# Fitting a minibinder to a diatom W2 domain

The surface covered by this binder was a mostly helical face of a W2 domain-containing protein from the diatom group Bacillariophycidae. Acidic side chains were plentiful there, interspersed with basic, polar and nonpolar ones. The minibinder had 65 residues.

Target sequence: MATVVDPSKAPVEMIEDIEAAEEAGDTEQILAYLRFASSEDRRNEEGEDEEYVWTEVSEEALDAFYRLVKASKELGASAALSHLADVFAALGAWKEEEAIVEVALGCIVAVASRAGKDEGDGSNSDDRAGALSVGLVLDTMKEFADEPTIQEQACLAIEGLALWRDDWKAALGEAEGIQDELAAARGERITNERNKAYPLRAAKALGIELDEA

Starting binder: FKKLKEAPFRKLVRQASFRHDEGEDVTAQDVFEELMANPDDFFESDTDGPIDEAKTRRRIAAYFR

Computed backbone of the complex, before any changes:
Amino acid sequence: MATVVDPSKAPVEMIEDIEAAEEAGDTEQILAYLRFASSEDRRNEEGEDEEYVWTEVSEEALDAFYRLVKASKELGASAALSHLADVFAALGAWKEEEAIVEVALGCIVAVASRAGKDEGDGSNSDDRAGALSVGLVLDTMKEFADEPTIQEQACLAIEGLALWRDDWKAALGEAEGIQDELAAARGERITNERNKAYPLRAAKALGIELDEA
Amino acid sequence: FKKLKEAPFRKLVRQASFRHDEGEDVTAQDVFEELMANPDDFFESDTDGPIDEAKTRRRIAAYFR
């Protein structure tokens, strides 16, 4: 491991390191802090004071990662999958934390829209993509039905994942409640009229129909 | 003081960047830094009060356009 997190640092020092890593374009150092802060050991410490500890470090890492990816033109297919795996791990770790879910979904959207389109390029002998629980995106829609921004980003994430890989398209399109959640997002949850198109785009990417277009 | 107040601005800039394409000359970090040049401009009646989210979102949107 070339990238190391010093566990004895205070969380504020880790945030400063994340800021420095972003300035340097050091995506791997940022993701190392994300993995550390989202780890089971750190989450078990979180009990009483979440805003000072590992939720803040995780959010800062995801924000920094988002900004670097947003500034990128394209990602290699292998790098995109590796980054996505780290984002999904953090999303699963913090699935009840609104701010983290929001930015993690934004990261998924940014990665998916920039990922290399080389299906079966052979660069990864183990298909880690099949191990990702992409249905977690649908779970966030169910958990945060009252958060329009999360609904918007979840729909964009579903579209991006479905267009990226056929196995993810199948998994999301066959997920229990997918049609109902997209219909609810369009009908009542998303309040920005322009963004009511996002559930329709997701449905189109999945090859399913929504009743109330 | 300013460090404790940075989180709301980062969140608002992030949300705006979801809705607006970043141009080649304007990034979310650029917008954040512009807000942090005069952060007190964005509190309602008092620097100890809550951030004026509506004013802040409006200023952010102006930068992205």

All structures and outcomes came from comparing computed models of the complex, and none was measured.

## Trial 1: R14K+Q15N

Two neighbors in the binder's first helix were shortened, Arg14 to lysine and Gln15 to asparagine. The starting design had no reliable modelled position on the target, so neither had known partners. The variant was predicted to lose affinity. It also lacked a dependable pose, and the effects of the two changes could not be separated.

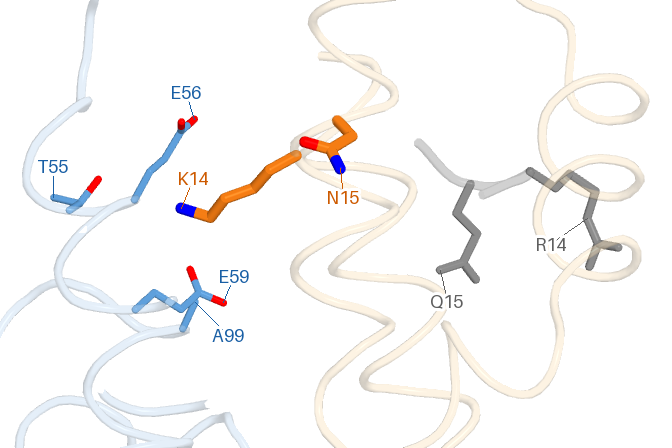
R14K+Q15N near target Thr55, Glu56, Glu59 and Ala99, with the old binder laid onto the new pose, old side chains in gray, new ones in orange and target residues in blue. Only one of the repeated predictions is pictured each time, with dashes for its possible hydrogen bonds; the description keeps to bonds found in a majority of the models.

## Trial 2: R14N

Binder Arg14, still without assignable contacts, became a short, neutral asparagine. The predicted interface was likely worse than that of the starting design. Placement remained uncertain, leaving no contacts to explain the decline.

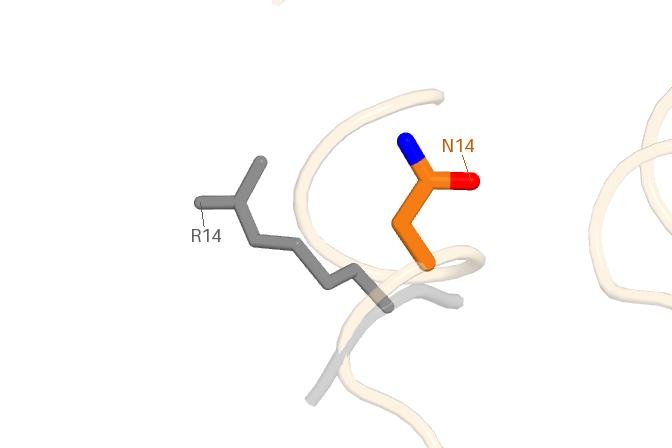
R14N, with the old binder laid onto the new pose and no target residue close enough to draw.

## Trial 3: Q15S

Binder Gln15, whose partners were unknown, traded its amide for serine's small hydroxyl. The modelled interaction lost strength against the starting design. Serine has less reach, but without a trustworthy pose the cause stayed open.

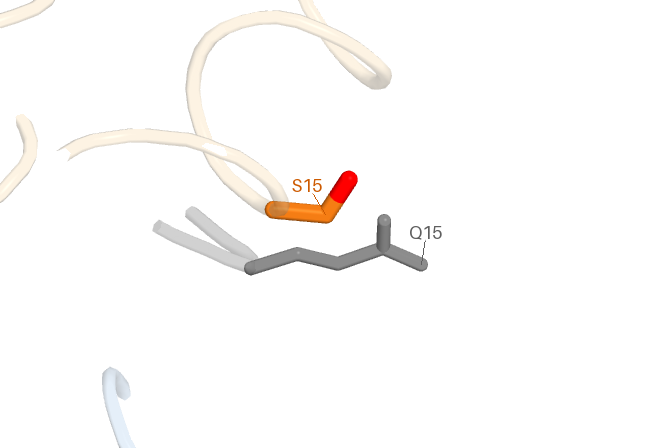
Q15S, with the old binder laid onto the new pose and no target residue within drawing range.

## Trial 4: R14A

Alanine cut the binder's unplaced Arg14 back to a methyl group. The predicted hold on the target loosened, and no reliable pose emerged. Alanine suits helices, so losing the arginine side chain seemed a likelier cause than a disturbed backbone.

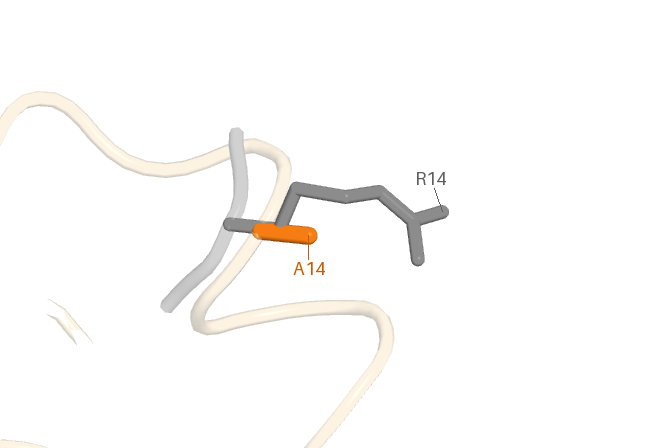
R14A, with the old binder laid onto the new pose and no target residue near enough to show.

## Trial 5: R14E

Glutamate reversed the charge at binder position 14, where arginine had no established partner. The models suggested a less potent binder than the start. Repulsion from an acidic surface was plausible, although the pose was too uncertain to show it.

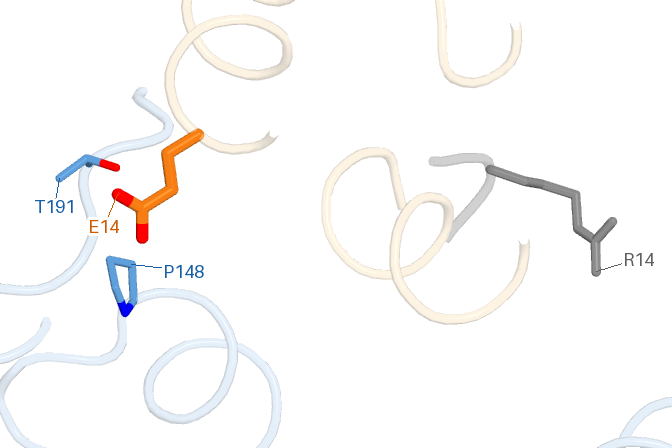
R14E near target Pro148 and Thr191, with the old binder laid onto the new pose.

## Trial 6: R14N+E22V

Asparagine at binder position 14 was paired with valine in place of Glu22, farther along the same helix. Neither original residue had dependable contacts. The variant was predicted to lose affinity, and its placement stayed unresolved. R14N had already fared worse alone, so valine's own effect was unclear.

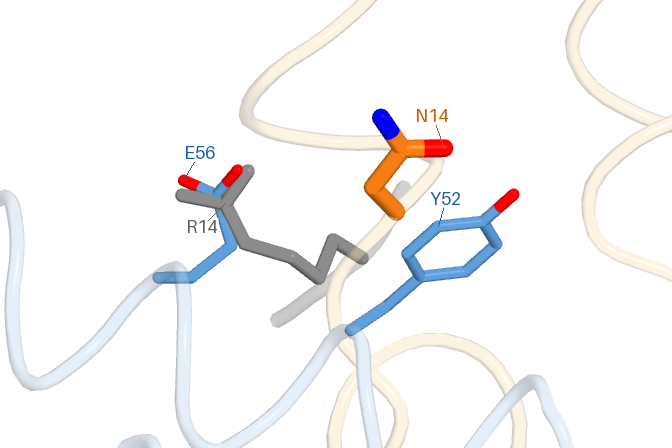
R14N near target Tyr52 and Glu56, with the old binder laid onto the new pose.

## Trial 7: R14L

Hydrophobic leucine replaced binder Arg14, whose surroundings remained undefined. The computed interface was likely worse than the starting one. Again no pose was reliable enough to supply a reason, and the starting sequence remained the best design so far.

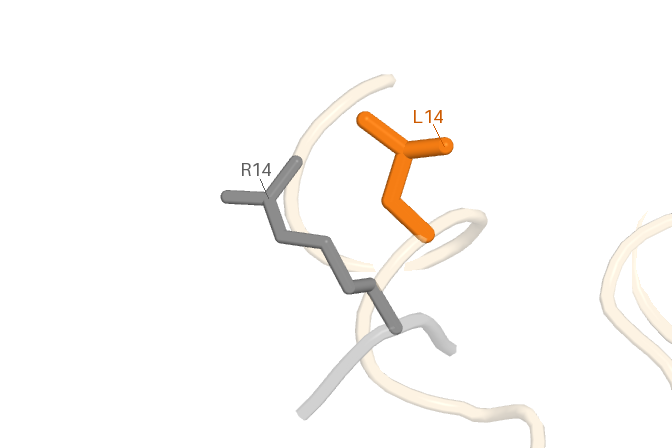
R14L, with the old binder laid onto the new pose and no target residue close enough to draw.

## Trial 8: Y63W

Tyr63, in the binder's third helix and without known target contacts, became the larger tryptophan. The predicted interaction gained strength, and Y63W was carried forward.

The binder now had a pose from which contacts could be read, yet Trp63 itself made no consistent contact with the target. The benefit may have been indirect, perhaps through packing within the binder.

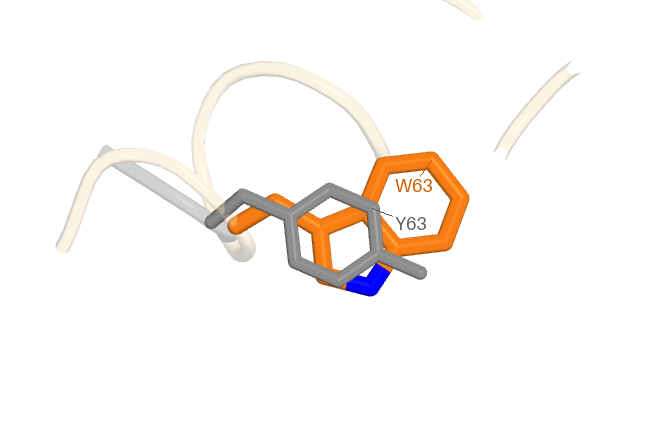
Y63W, with no target residue near enough to show.

## Trial 9: D21G

In the Y63W design, Asp21 of the binder's first helix only grazed target Lys70. With glycine in its place, the predicted hold loosened sharply, and the pose became unreliable. So faint a contact hardly explained the loss. Glycine's flexibility may have destabilized the helix, or the negative charge may have mattered at longer range.

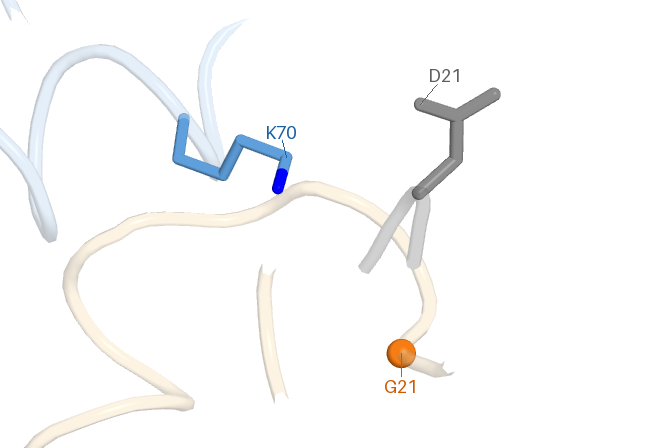
D21G near target Lys70, with the variant laid onto the earlier design's pose.

## Trial 10: R14K

Lysine was tried alone at binder position 14. In the best design so far, Arg14 formed salt bridges with target Glu59, Asp63 and Glu102 and lay against Val103. The change was predicted to make the binder far less potent.

The defined pose was lost even though the charge was kept. Arginine's broad guanidinium group can hydrogen-bond to several carboxylates at once, which lysine's single amino group probably could not match.

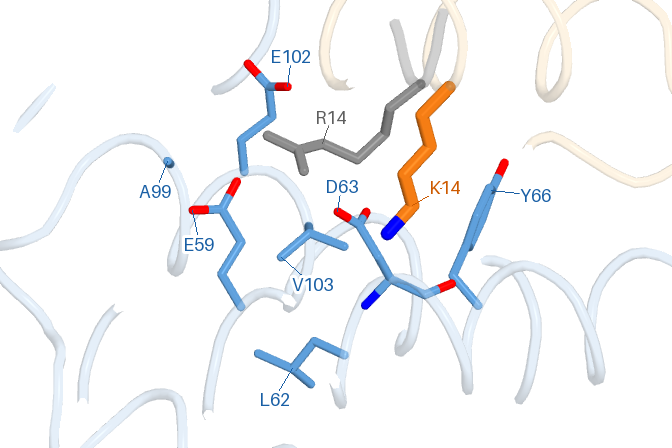
R14K among target Glu59, Asp63, Glu102, Val103 and their neighbors, with the variant laid onto the earlier design's pose.

## Trial 11: R14K+E22L

Lysine again replaced binder Arg14 at the acidic cluster, while leucine replaced binder Glu22, which rested against target Lys70. The variant was predicted to lose much of its affinity and could not be placed reliably. R14K alone had done likewise, so the trial showed only that leucine did not rescue it.

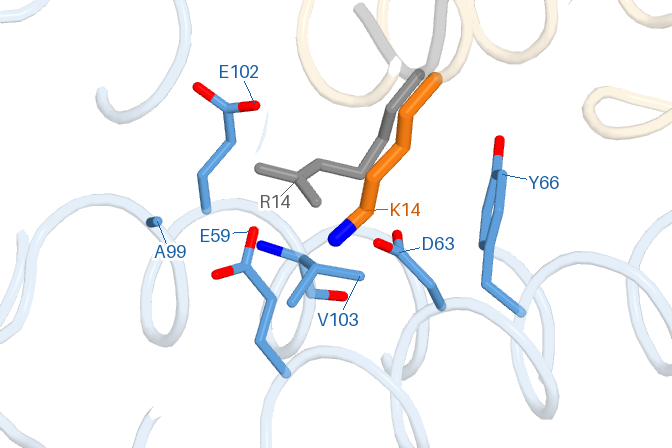
R14K near target Glu59, Asp63, Glu102 and Val103, with the variant laid onto the earlier design's pose.

## Trial 12: R14L

Leucine was retested in the Y63W design, replacing the binder arginine that bridged the target's acids and touched Val103. The predicted interface was far worse, with no dependable pose. Leucine might suit a valine neighbor, but it presumably left the clustered carboxylates without a countercharge.

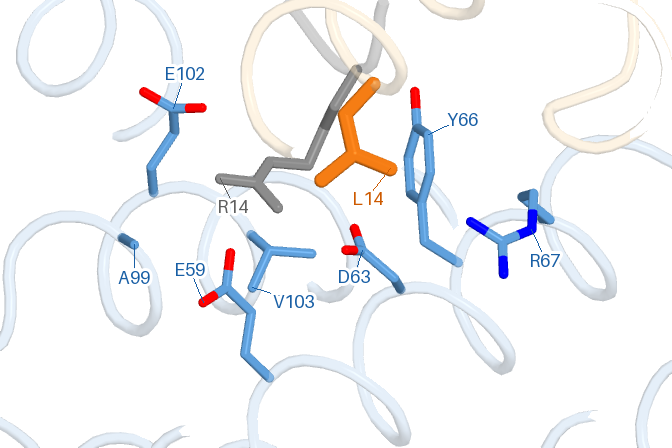
R14L near target Glu59, Asp63, Glu102 and Val103, with the variant laid onto the earlier design's pose.

## Trial 13: R14Y

Tyrosine put a ring and a hydroxyl where binder Arg14 had met the same acidic cluster. The modelled interaction lost a great deal of strength, and the pose again became uncertain. Bulk and a neutral hydrogen-bond donor were apparently no substitute for the guanidinium group.

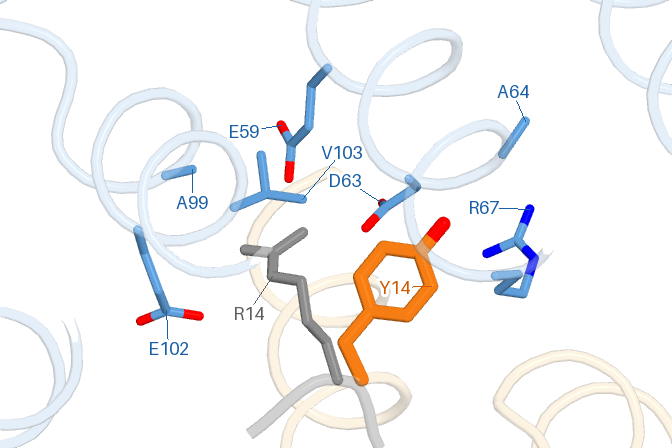
R14Y near target Glu59, Asp63, Arg67 and Glu102, with the variant laid onto the earlier design's pose.

## Trial 14: R19Y

Arg19, in the binder's first helix, formed a salt bridge with target Glu152 and was changed to tyrosine. The predicted hold tightened greatly, and R19Y joined Y63W in the best design so far.

Tyr19 hydrogen-bonded to Glu152, and the pose shifted. Binder Arg10 left the like-charged target Arg67 and formed salt bridges with target Glu59 and Glu60. Binder Lys11 paired with target Glu102, which binder Gln15 no longer touched. The gain probably owed much to this reseating, which matched charges better along the helix.

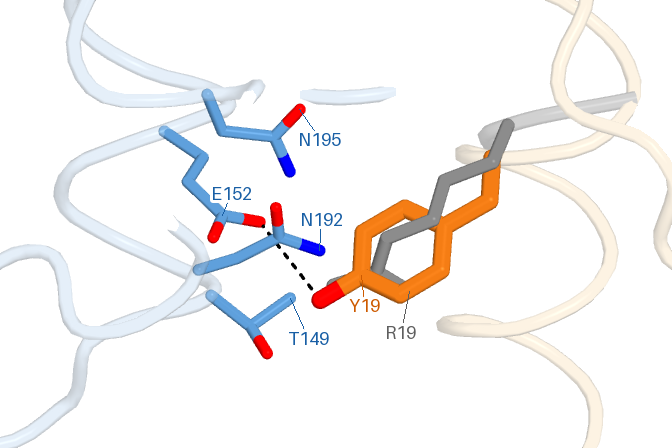
R19Y with target Thr149, Glu152, Asn192 and Asn195.

## Trial 15: F18L

Binder Phe18 nestled among target Tyr66, Glu102, Gly106, Thr149 and Gln153. Replacing it with leucine was predicted to make the binder less potent than the best design so far.

Leu18 kept Gln153 and reached Val109 but lost the other partners, and binder Arg14 stopped packing against target Glu102. Glycine's lack of a side chain leaves room on a helix surface, which the flat ring probably filled better than leucine did.

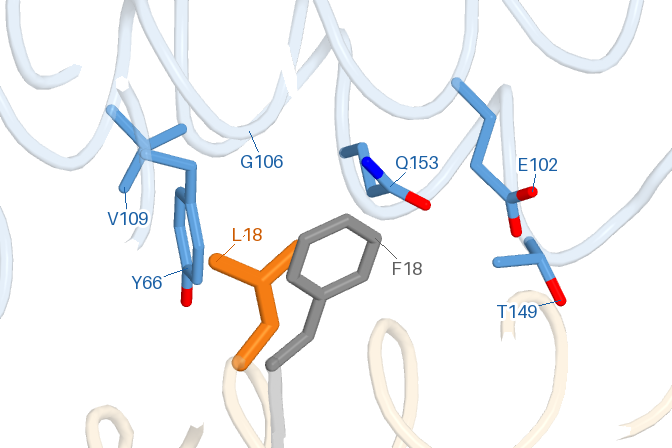
F18L with target Tyr66, Glu102, Gly106, Val109, Thr149 and Gln153.

## Trial 16: S17W+Y19Q

Binder Ser17, hydrogen-bonded to target Tyr66 and Lys70, became tryptophan, while binder Tyr19, bonded to target Glu152, became glutamine. The variant was predicted to lose affinity heavily.

Trp17 lay against Tyr66 and kept a hydrogen bond to it, but lost Lys70. Gln19 found no lasting partner. Binder Gln15 returned to target Glu102 as binder Lys11 lost it, and binder Glu22 left target Leu156 and sat near the like-charged Glu152. Crowding at position 17, the lost tyrosine, or both could have been responsible.

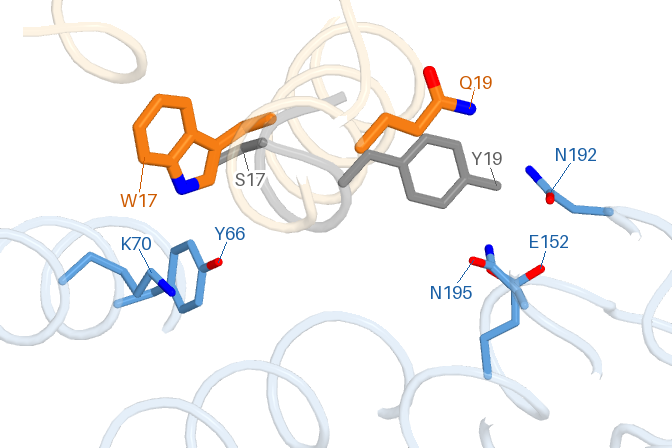
S17W+Y19Q with target Tyr66, Lys70, Glu152, Asn192 and Asn195.

## Trial 17: R14K

Lysine was tested in the Y63W+R19Y design, where binder Arg14 still bridged target Glu59, Asp63 and Glu102 and touched Val103. The computed interface was far worse than that of the best design so far.

This time a pose survived. Lys14 kept Glu59, Asp63 and Val103 but lost Glu102. Binder Lys11 also lost its bridges to target Glu102 and Glu147, and binder Ser17 its hydrogen bond to target Tyr66. New contacts from binder Gln15 and Phe18 did not compensate. Arginine's span across the cluster apparently held neighboring residues in register.

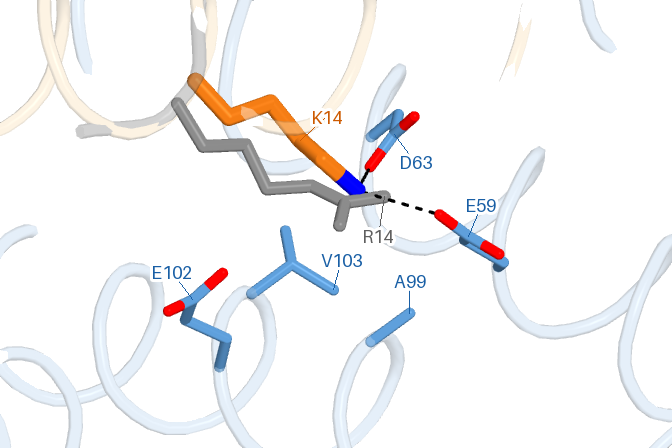
R14K with target Glu59, Asp63, Ala99, Glu102 and Val103.

## Trial 18: E22Q+A62K

Binder Glu22, which touched target Leu156 and formed a salt bridge with target Arg201, became glutamine. Ala62, in the binder's third helix, brushed target Arg67 and became lysine. The predicted interaction gained strength, and both changes were kept.

Gln22 retained Leu156 but gave up the salt bridge. Lys62 bridged to the target's own Glu22 and lay against Arg67 despite their like charges. Binder His20 gained a hydrogen bond to target Lys70 as binder Ser17 and Trp63 lost theirs. The new salt bridge or the binder's more positive charge may have helped, but neither change was tested alone.

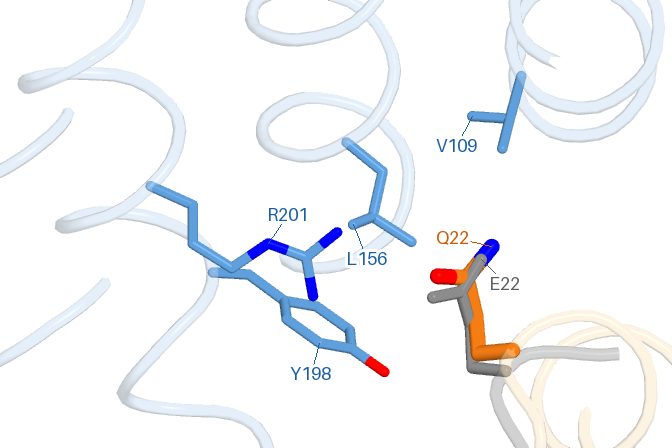
E22Q with target Val109, Leu156, Tyr198 and Arg201.

## What the predictions favor

The best design overall was R19Y+E22Q+A62K+Y63W. It was predicted to bind far better than the start, with a confidently modelled interface.

Final binder: FKKLKEAPFRKLVRQASFYHDQGEDVTAQDVFEELMANPDDFFESDTDGPIDEAKTRRRIAKWFR

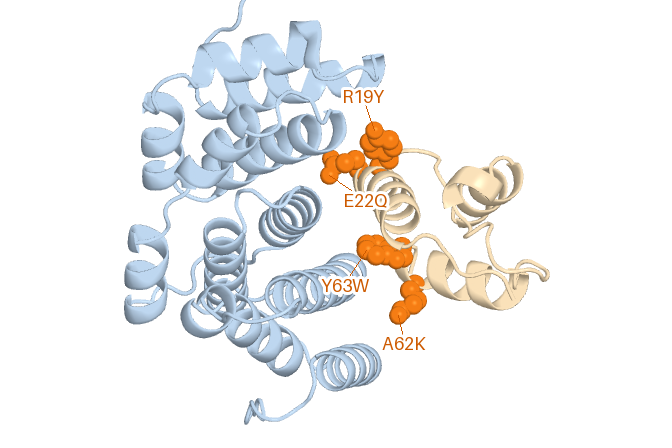
The final complex, with the target in pale blue, the binder in pale orange and side chains that differ from the start as orange spheres.

The predictions favored a first helix that presented positive charges to the target's acidic patch. Arginine at binder position 14, spanning target Glu59, Asp63 and Glu102, was the clearest requirement. Binder Arg10 and Lys11 extended that network from target Glu56 and Glu60 to Glu98 and Glu147, although neither was varied.

Farther along, the models preferred phenylalanine at binder position 18, over target Gly106, and tyrosine at 19, against target Glu152. At the edge, negative charge had a place, with binder Asp21 and Glu24 pairing with target Arg114 and Arg194. In the third helix, tryptophan was favored at 63 and ultimately rested on target Asp63, Tyr66 and Arg67. Binder Gln22 and Lys62 were supported only as a pair.

The changes to avoid, on these predictions, were every tested replacement of binder Arg14, even lysine, along with leucine at 18, glycine at 21 and the combination S17W+Y19Q.